Nanobody variants against a Lactobacillales ribosomal domain protein

The target is a ribosomal protein eL8/eL30/eS12/Gadd45 domain-containing protein from Lactobacillales: MEQSKKQLNLLGIATRARKLISGEELTIKAIQRHEAKLVIVATDCSDNTKEKLLNKCTYYKVPFDSSFTSDEISIAIGKSRSICAFTEKGFADSYLKLKGTNNMR

The starting binder is a nanobody of 119 residues: EVQLVESGGGVVQPGGSLRLSCAASKFTFSNYFMSWVRQAPGKGPEWVSRIGLSEGTTYYADSVKGRFTISRDNSKNTLYLQMNSLRPEDTALYYCARWNPILLEYYSSSQGTLVTVSS

The two are predicted to dock like this:
């Protein structure tokens, strides 16, 4: 709960720092270029979209998370998006630390 | 905690068939790639098959291709392995495994279900 708010806030911070990219095409390119450090896909994306991104992440060894709705992501980053990625390891690691706590067990 | 419970193993003669099930709980099953892994006596783990988030994307080890069919029913949180034309070398403890897309590794239970193929 509180950690989820911190994760969403981190998306906003990374956006303002230009360390978050968003949109399906740009995210796939960043994965392929080894620039994406963590990919985030909205829970309400279609199964086909989730699978496409998860396949790319699995192949290129990029962590993948699907924990927030498109609305939650969009509010956090200030534009309508369902897919985004951290491009700096520091932000990605901070996000995952919070998720590790949320995803215990 | 994540739970995976395998069932459907047993003793069968060569050429026989078995259907394995894996009941998944305490996670959103439809969000995860799933696999079957087997371990024969005295050997290390061997990957058998993988399925994507839906039934449309499947992969098989060469040793089982054409004989085994992986499937899933996301409404029942259940993974399946249909094993046909079984051979003695298919004898193994079979586990289902969930891909962890954060840690980039598989999680599997320690239980498994035993398949023995013998005359």
């Amino acid at each position: 709960m509180e950690q989820s708010k911190k994760q969403l806030n981190l998306l906003g911070i990374a956006t303002r720092a230009r360390k978050l990219i968003s949109g399906e095409e740009l995210t796939i390119k960043a994965i392929q270029r080894h620039e994406a450090k963590l990919v985030i896909v909205a829970t309400d994306c279609s199964d086909n979209t989730k699978e496409k991104l998860l396949n790319k992440c699995t192949y290129y060894k990029v962590p993948f998370d699907s924990s927030f709705t498109s609305d939650e992501i969009s509010i956090a980053i200030g534009k309508s998006r369902s897919i985004c990625a951290f491009t700096e390891k520091g932000f990605a690691d901070s996000y995952l630390k919070l998720k590790g706590t949320n995803n215990m067990r | 905690e994540v739970q995976l419970v395998e069932s459907g193993g047993g003793v069968v003669q060569p050429g026989g068939s078995l259907r394995l099930s894996c009941a998944a709980s305490k996670f959103t099953f439809s969000n995860y790639f799933m696999s079957w892994v087997r371990q024969a006596p005295g050997k290390g783990p061997e990957w058998v098959s993988r399925i994507g988030l839906s039934e449309g994307t499947t992969y098989y080890a060469d040793s089982v291709k054409g004989r085994f069919t992986i499937s899933r029913d996301n409404s029942k949180n259940t993974l399946y392995l249909q094993m046909n034309s079984l051979r003695p070398e298919d004898t193994a403890l079979y586990y289902c495994a969930r891909w962890n897309p954060i840690l980039l590794e598989y999680y599997s239970s320690s239980q498994g279900t035993l398949v023995t193929v013998s005359s």

The site on the target includes a helix running from charged D47, K50 and E51 to L54, N55 and T58, a loop from K61 to D65, and residues near the C terminus. Numbering is sequential along each chain, with no antibody scheme, and every mutation is in the binder. All structures and binding outcomes here are computed, not measured.

1. Binder I102 rests against target D65 and L96. Does I to V at position 102 leave the target more firmly bound in the model? Prediction: No, about as firmly, so the starting design stays. Valine touches target K99 instead. Binder P101 and L104 gain contacts while E1 and N31 lose theirs, changes that may cancel out.

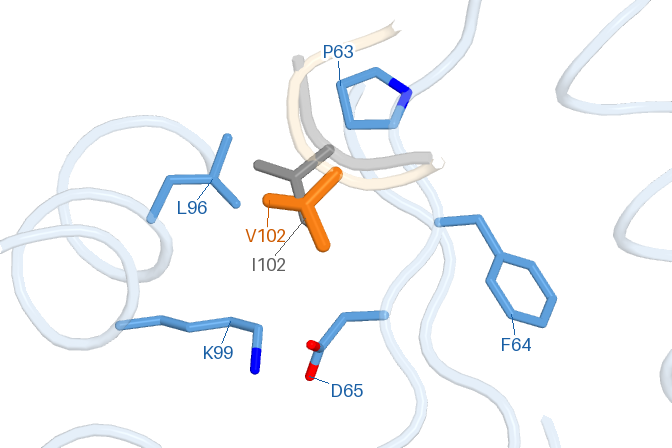
I to V at position 102 near target D65, L96 and K99, with the old side chain gray, the new one orange and target residues blue. Throughout, dashed lines are the polar contacts of just the one model drawn; some don't hold up in repeat predictions, and the text doesn't count them.

2. If I to N at position 102, beside target D65 and L96, were the only difference, would predicted binding remain the same? Prediction: No, it would fall sharply. The model finds no reliable placement for the binder. One possibility is that, in this design, the polar amide lacks partners to make up for the lost hydrophobic contact.

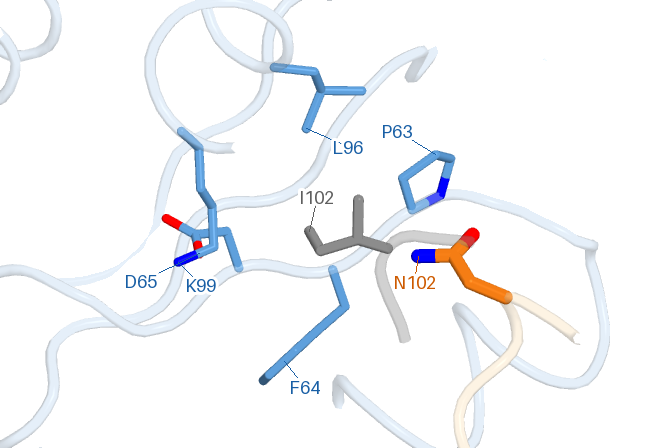
I to N at position 102, overlaid on the earlier pose, near target D65 and L96.

3. Binder G52 only grazes target E51. Is G to R at position 52 expected to make the binder stick better? Prediction: No, it makes binding far worse. No dependable complex emerges. Although arginine could pair with glutamate, there is probably too little room where glycine sits.

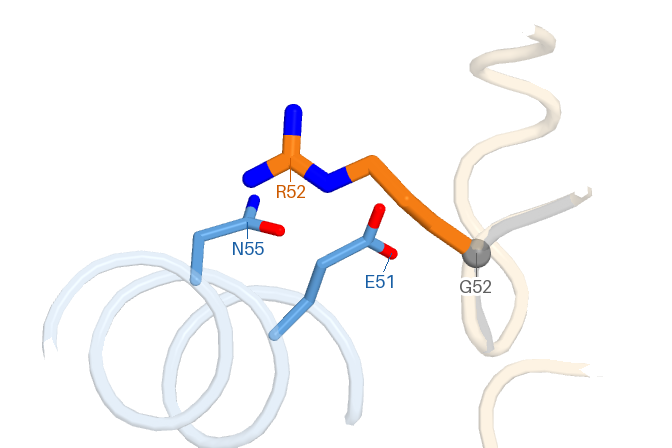
G to R at position 52, overlaid on the earlier pose, near target E51 and N55.

4. Binder F33 lies against target E51, L54 and N55, while binder S54 just brushes E51. Do F to M at position 33 and S to R at position 54 give a firmer predicted hold? Prediction: Yes, and this becomes the best design so far. Methionine contacts target L54 and T58, and arginine forms a hydrogen bond with target N48 and a salt bridge with E51. Binder E1 and N31 lose their contacts. A positive charge plausibly suits this acidic end of the helix, but neither mutation can be credited alone.

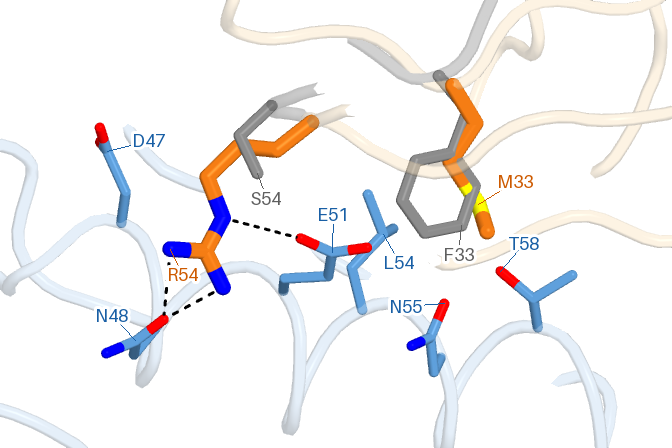
F to M at position 33 and S to R at position 54, with target N48, E51, L54 and T58.

5. Binder I102 now leans on target K99. With I to N at position 102 as the only change, would modelled binding hold steady? Prediction: No, it would drop steeply. The binder's placement is uncertain, so there are no trustworthy contacts to explain the loss.

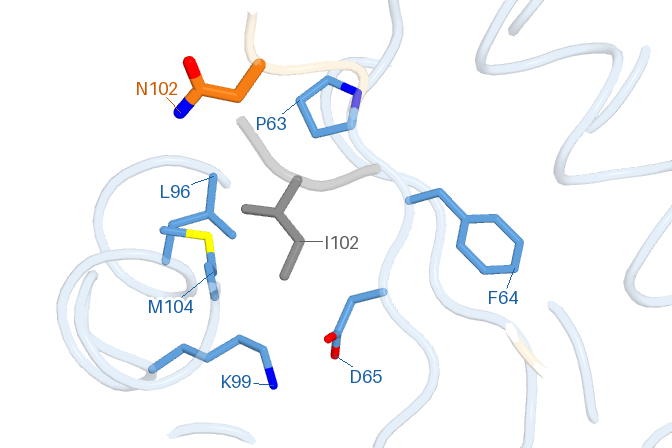
I to N at position 102, overlaid on the earlier pose, near target D65 and K99.

6. Binder R98 scarcely reaches target M104. Does R to L at position 98 improve predicted binding? Prediction: No, it stays roughly where it was, and arginine is kept. Leucine settles against target M104, as do binder Y32 and N100. This methionine lies in a possibly mobile tail, where extra contact may be worth little.

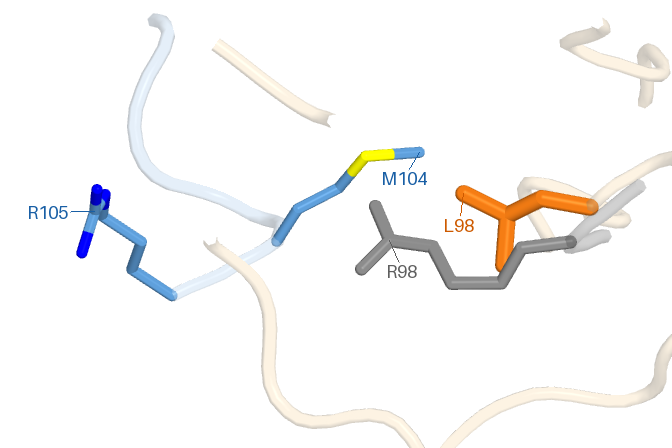
R to L at position 98, with target M104 and R105.

7. Binder Y107 has no lasting contact with the target. Does Y to D at position 107 tighten the modelled grip? Prediction: Yes, it does, and the mutation is carried forward. Aspartate makes no steady contact either, though binder T57 now touches target E51. The contacts do not really explain the gain, which may come from an indirect effect on the binder's loop.

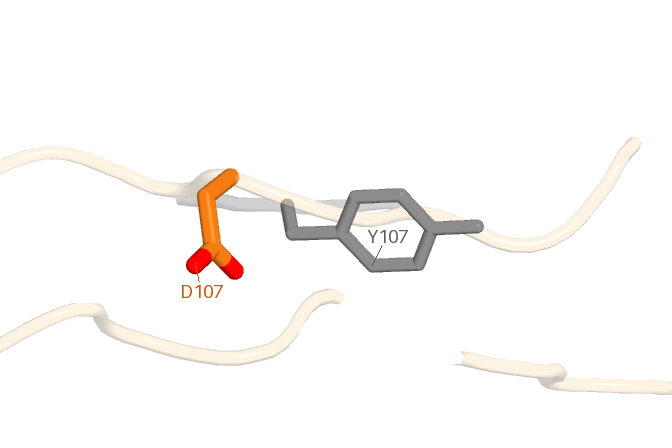
Y to D at position 107, with no target residue near enough to draw.

8. Binder L53 touches target E51 and L54 and makes a backbone hydrogen bond to E51. Would predicted binding be unchanged by L to F at position 53? Prediction: No, it would decrease. The ring contacts target K50, E51 and L54, and binder M33 reaches target T58, but the hydrogen bond is gone. The extra bulk may push the backbone out of position.

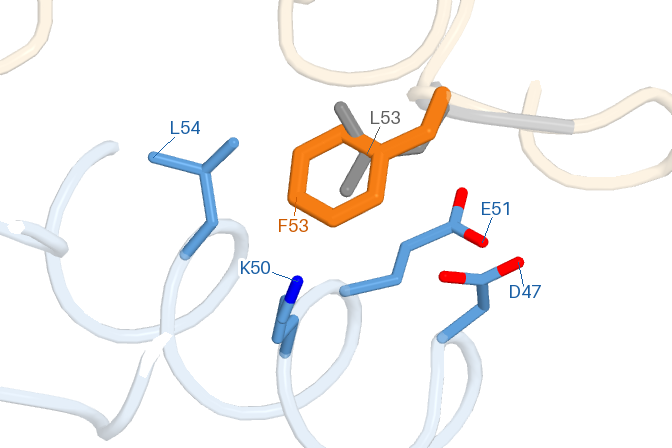
L to F at position 53, with target K50, E51 and L54.

9. Binder G52 still makes only glancing contact with target E51. Does G to R at position 52 help the best design so far stick in the model? Prediction: No, binding becomes much worse. Again no convincing arrangement appears, which fits the idea that this position has no space for a long side chain.

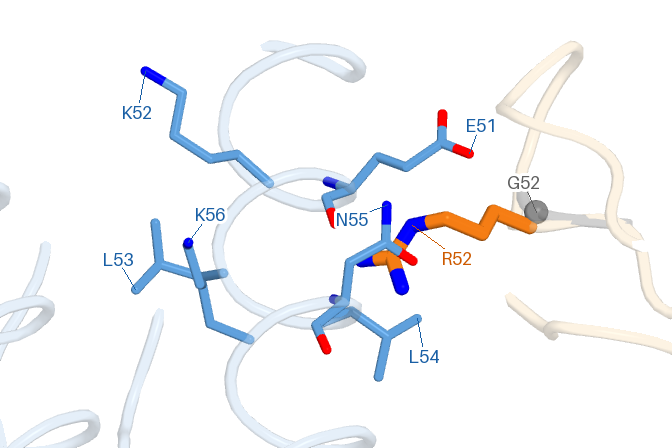
G to R at position 52, overlaid on the earlier pose, near target E51, L54 and N55.

10. Binder N31 has no steady partner, while binder L104 lies along target K61, V62 and P63. Do N to W at position 31 and L to I at position 104 secure the target more firmly in the model? Prediction: No, less firmly. Tryptophan reaches target M104 and R105, isoleucine keeps leucine's partners, and binder R54 gains a salt bridge with target D47. These contacts do not account for the loss, and either mutation could be responsible.

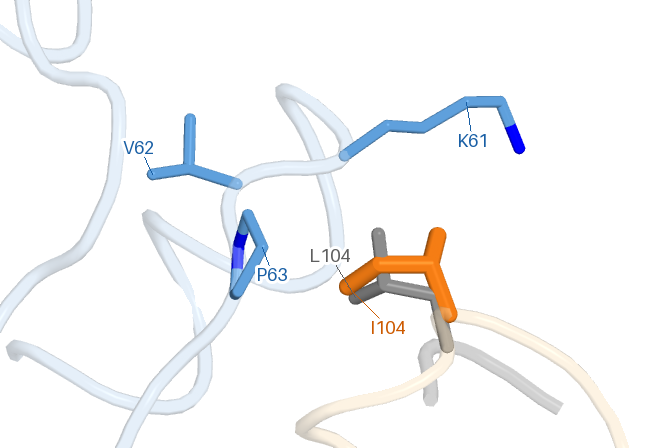
L to I at position 104, with target K61, V62 and P63.

11. Binder I102 sits against target K99. If I to N at position 102 were the only difference from the best design so far, would predicted binding remain the same? Prediction: No, it would increase, and asparagine is kept. It forms hydrogen bonds with target D65 and the backbone of F64 and touches target L96 and K99, while binder T57 stops resting on target E51. The new bonds probably repay the cost of taking an amide out of water. Only binder D107 separates this design from variant 5, so the benefit depends on that residue, for reasons the contacts do not reveal.

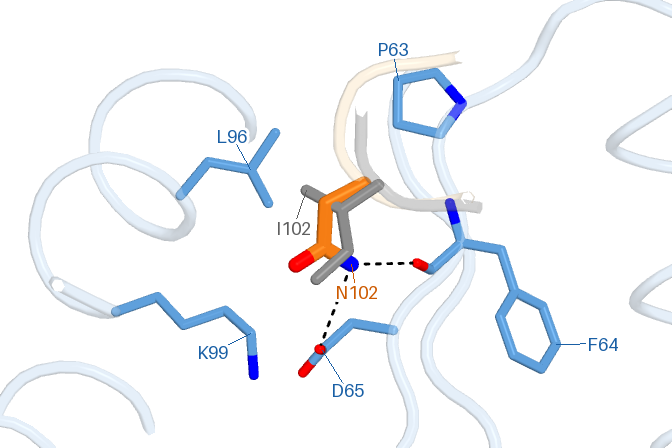
I to N at position 102, with target F64, D65, L96 and K99.

12. Binder L104 covers target K61, V62 and P63. Is L to A at position 104 expected to improve binding? Prediction: No, it makes binding worse. Alanine has the same neighbours, and binder R50 and W99 gain contacts with target T58, but binder P101 loses touch with target L54. A lone methyl group probably buries too little of the target loop.

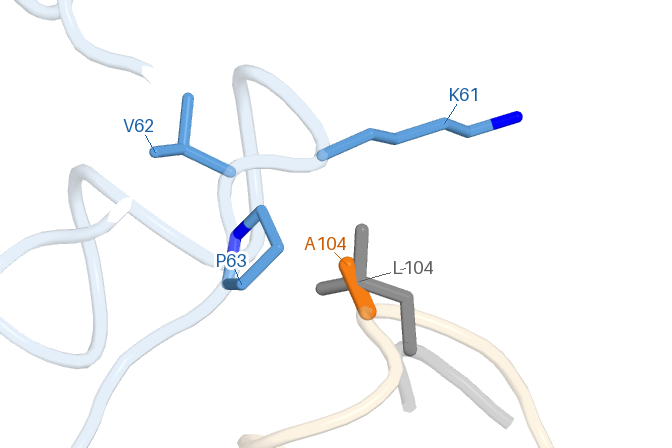
L to A at position 104, with target K61, V62 and P63.

13. Binder N102 bonds to target F64 and D65, and binder L104 rests on target K61 to P63. Do N to I at position 102 and L to Q at position 104 strengthen the predicted hold? Prediction: No, they weaken it. Isoleucine merely skims the target, while glutamine touches target K61 and V62 and bonds to the V62 backbone. Undoing variant 11 likely contributes, leaving glutamine's share unclear.

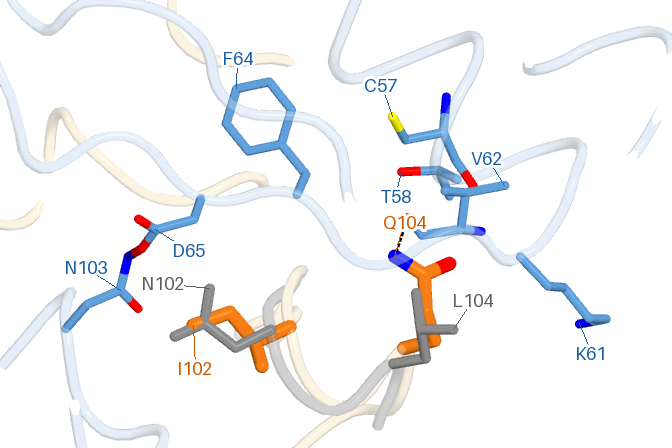
N to I at position 102 and L to Q at position 104, with target K61, V62, F64 and D65.

14. Binder Y32 touches target M104 and bonds to the target backbone at N102 and M104, while binder W99 presses on target T58. Would computed binding stay level with Y to Q at position 32 and W to S at position 99? Prediction: No, it would fall greatly. The model cannot settle on a complex. Losing two aromatic side chains may remove both contact surface and loop support, though their effects cannot be separated.

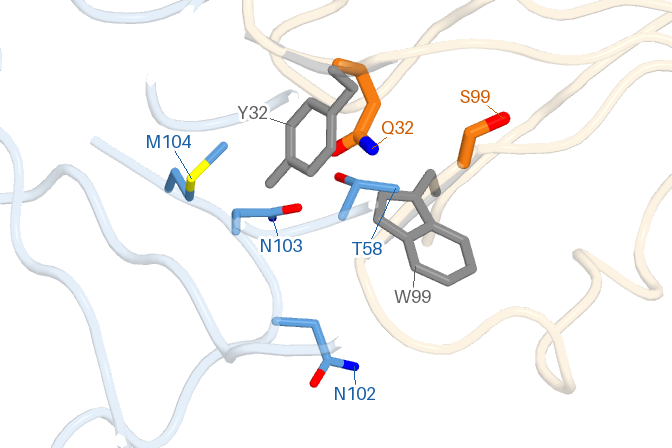
Y to Q at position 32 and W to S at position 99, overlaid on the earlier pose, near target T58, N102 and M104.

15. Binder P101 contacts target L54, F64 and M104 and shares a backbone hydrogen bond with F64. Binder L104 lines target K61 to P63. Do P to N at position 101 and L to F at position 104 make the binder stick better in the model? Prediction: No, far worse. No reliable binding position is found. Proline may hold the loop in shape, or phenylalanine may be too bulky, or both.

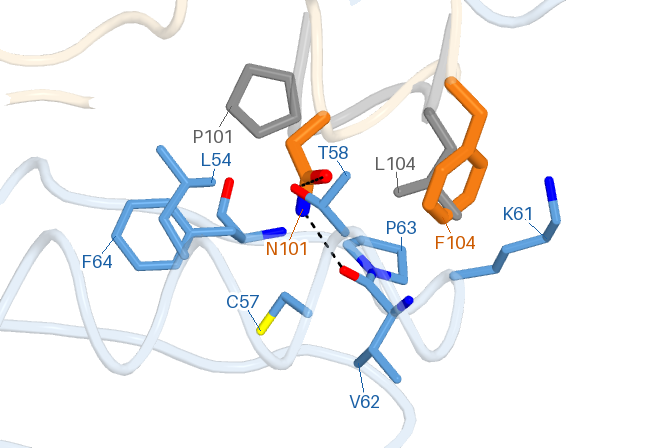
P to N at position 101 and L to F at position 104, with target L54, K61, P63 and F64.

16. Binder L53 touches target L54 and makes a backbone hydrogen bond to target E51, while binder R54 touches target D47 and bonds to N48. Do L to F at position 53 and R to S at position 54 give firmer predicted binding? Prediction: No, less firm. Phenylalanine contacts target K50, E51 and L54. Serine takes over the backbone bond to E51 but lacks arginine's partners. Phenylalanine alone is unfavorable in variant 8, so serine need not be to blame.

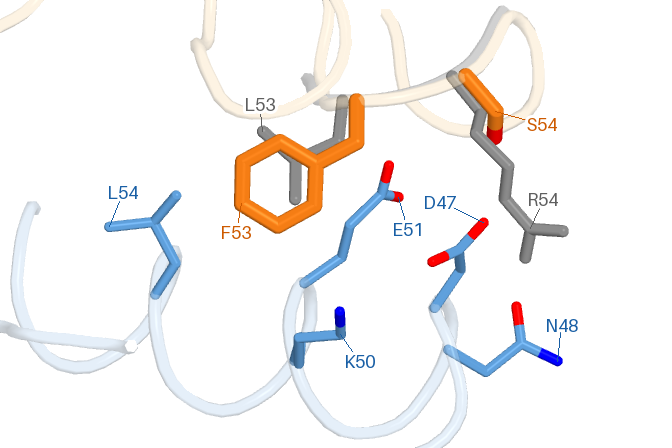
L to F at position 53 and R to S at position 54, with target D47, N48, E51 and L54.

17. Binder Y32 bonds to the target backbone at N102 and M104, and binder T57 bonds to target E51. Would Y to L at position 32 and T to D at position 57 leave modelled binding as it is? Prediction: No, it would decline sharply. The binder has no well-defined position. Leucine lacks tyrosine's hydroxyl and aspartate may repel target E51, so either could contribute.

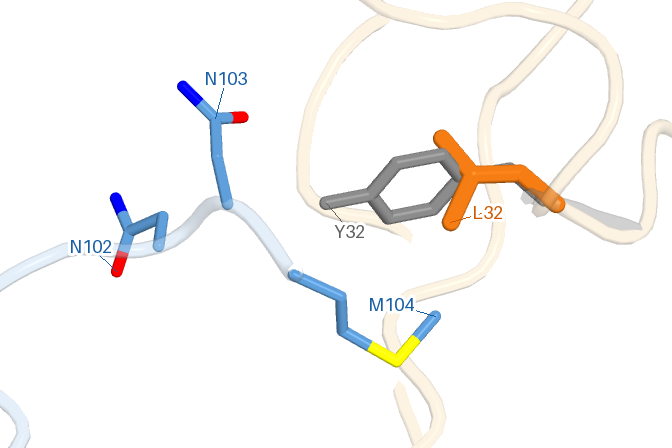
Y to L at position 32, overlaid on the earlier pose, near target N102, N103 and M104.

18. Binder R54 meets target D47 and N48. Does R to K at position 54 improve expected binding? Prediction: No, it stays about the same, and arginine remains. Lysine keeps the hydrogen bond to target N48 and adds a backbone bond to target E51. Either long, positive side chain appears to serve.

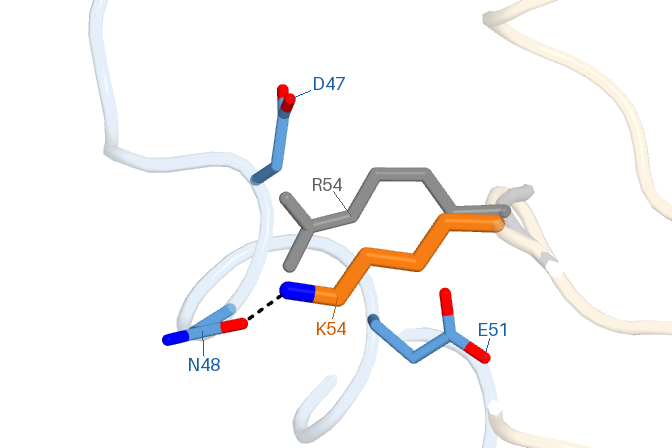
R to K at position 54, with target D47, N48 and E51.

19. Binder M33 touches target L54. Does M to W at position 33 leave the target more firmly bound in the model? Prediction: Yes, more firmly, and the mutation is kept. Tryptophan spreads over target L54, N55 and T58 and forms a hydrogen bond with target E51, which loses its bond to binder T57. A broad ring with a hydrogen bond donor seems to suit this partly hydrophobic, partly polar helix face.

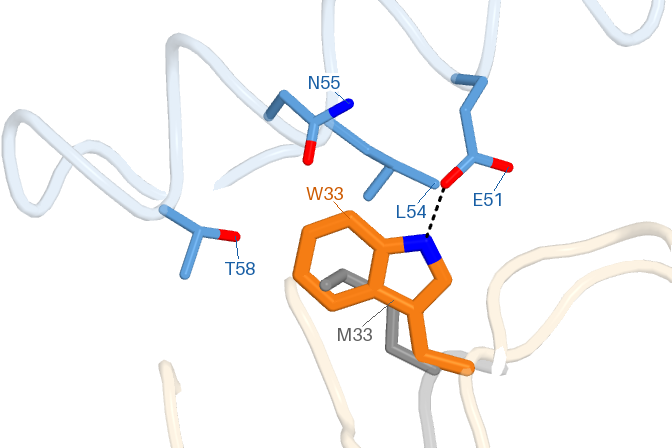
M to W at position 33, with target E51, L54, N55 and T58.

The best design overall is variant 19, which has a confidently modelled interface and is predicted to bind far better than the start. It carries F to W at position 33, S to R at position 54, I to N at position 102 and Y to D at position 107.

Its sequence is: EVQLVESGGGVVQPGGSLRLSCAASKFTFSNYWMSWVRQAPGKGPEWVSRIGLREGTTYYADSVKGRFTISRDNSKNTLYLQMNSLRPEDTALYYCARWNPNLLEYDSSSQGTLVTVSS

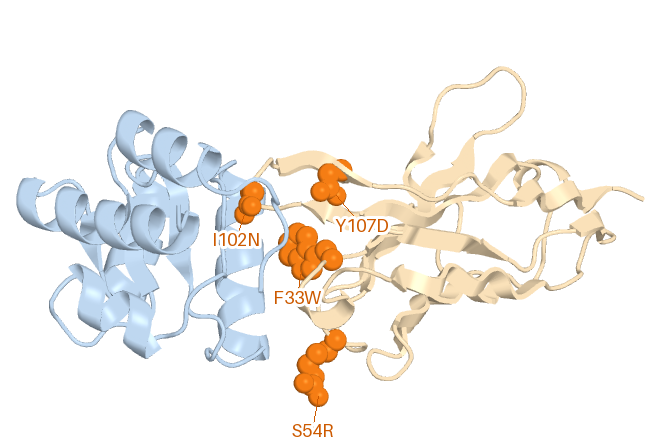
The whole final complex, with the target pale blue, the binder pale orange and side chains that differ from the start as orange spheres.

Along the target's helix, the predictions favor tryptophan at binder position 33, leucine at 53, and arginine or lysine at 54, near the acidic end. Along the target's loop, they favor leucine at binder position 104 and asparagine at 102, bonding to target F64 and D65. That asparagine is favored only once binder position 107 is aspartate. Binder Y32 against the target's tail, W99 on target T58 and P101 against target F64 look worth preserving, although each is changed only alongside another residue.

The predictions disfavor arginine in place of binder G52, phenylalanine at 53 and alanine at 104, and possibly a negative charge at 57, next to target E51. They also show no clear reward for adding hydrophobic contact with the target's tail.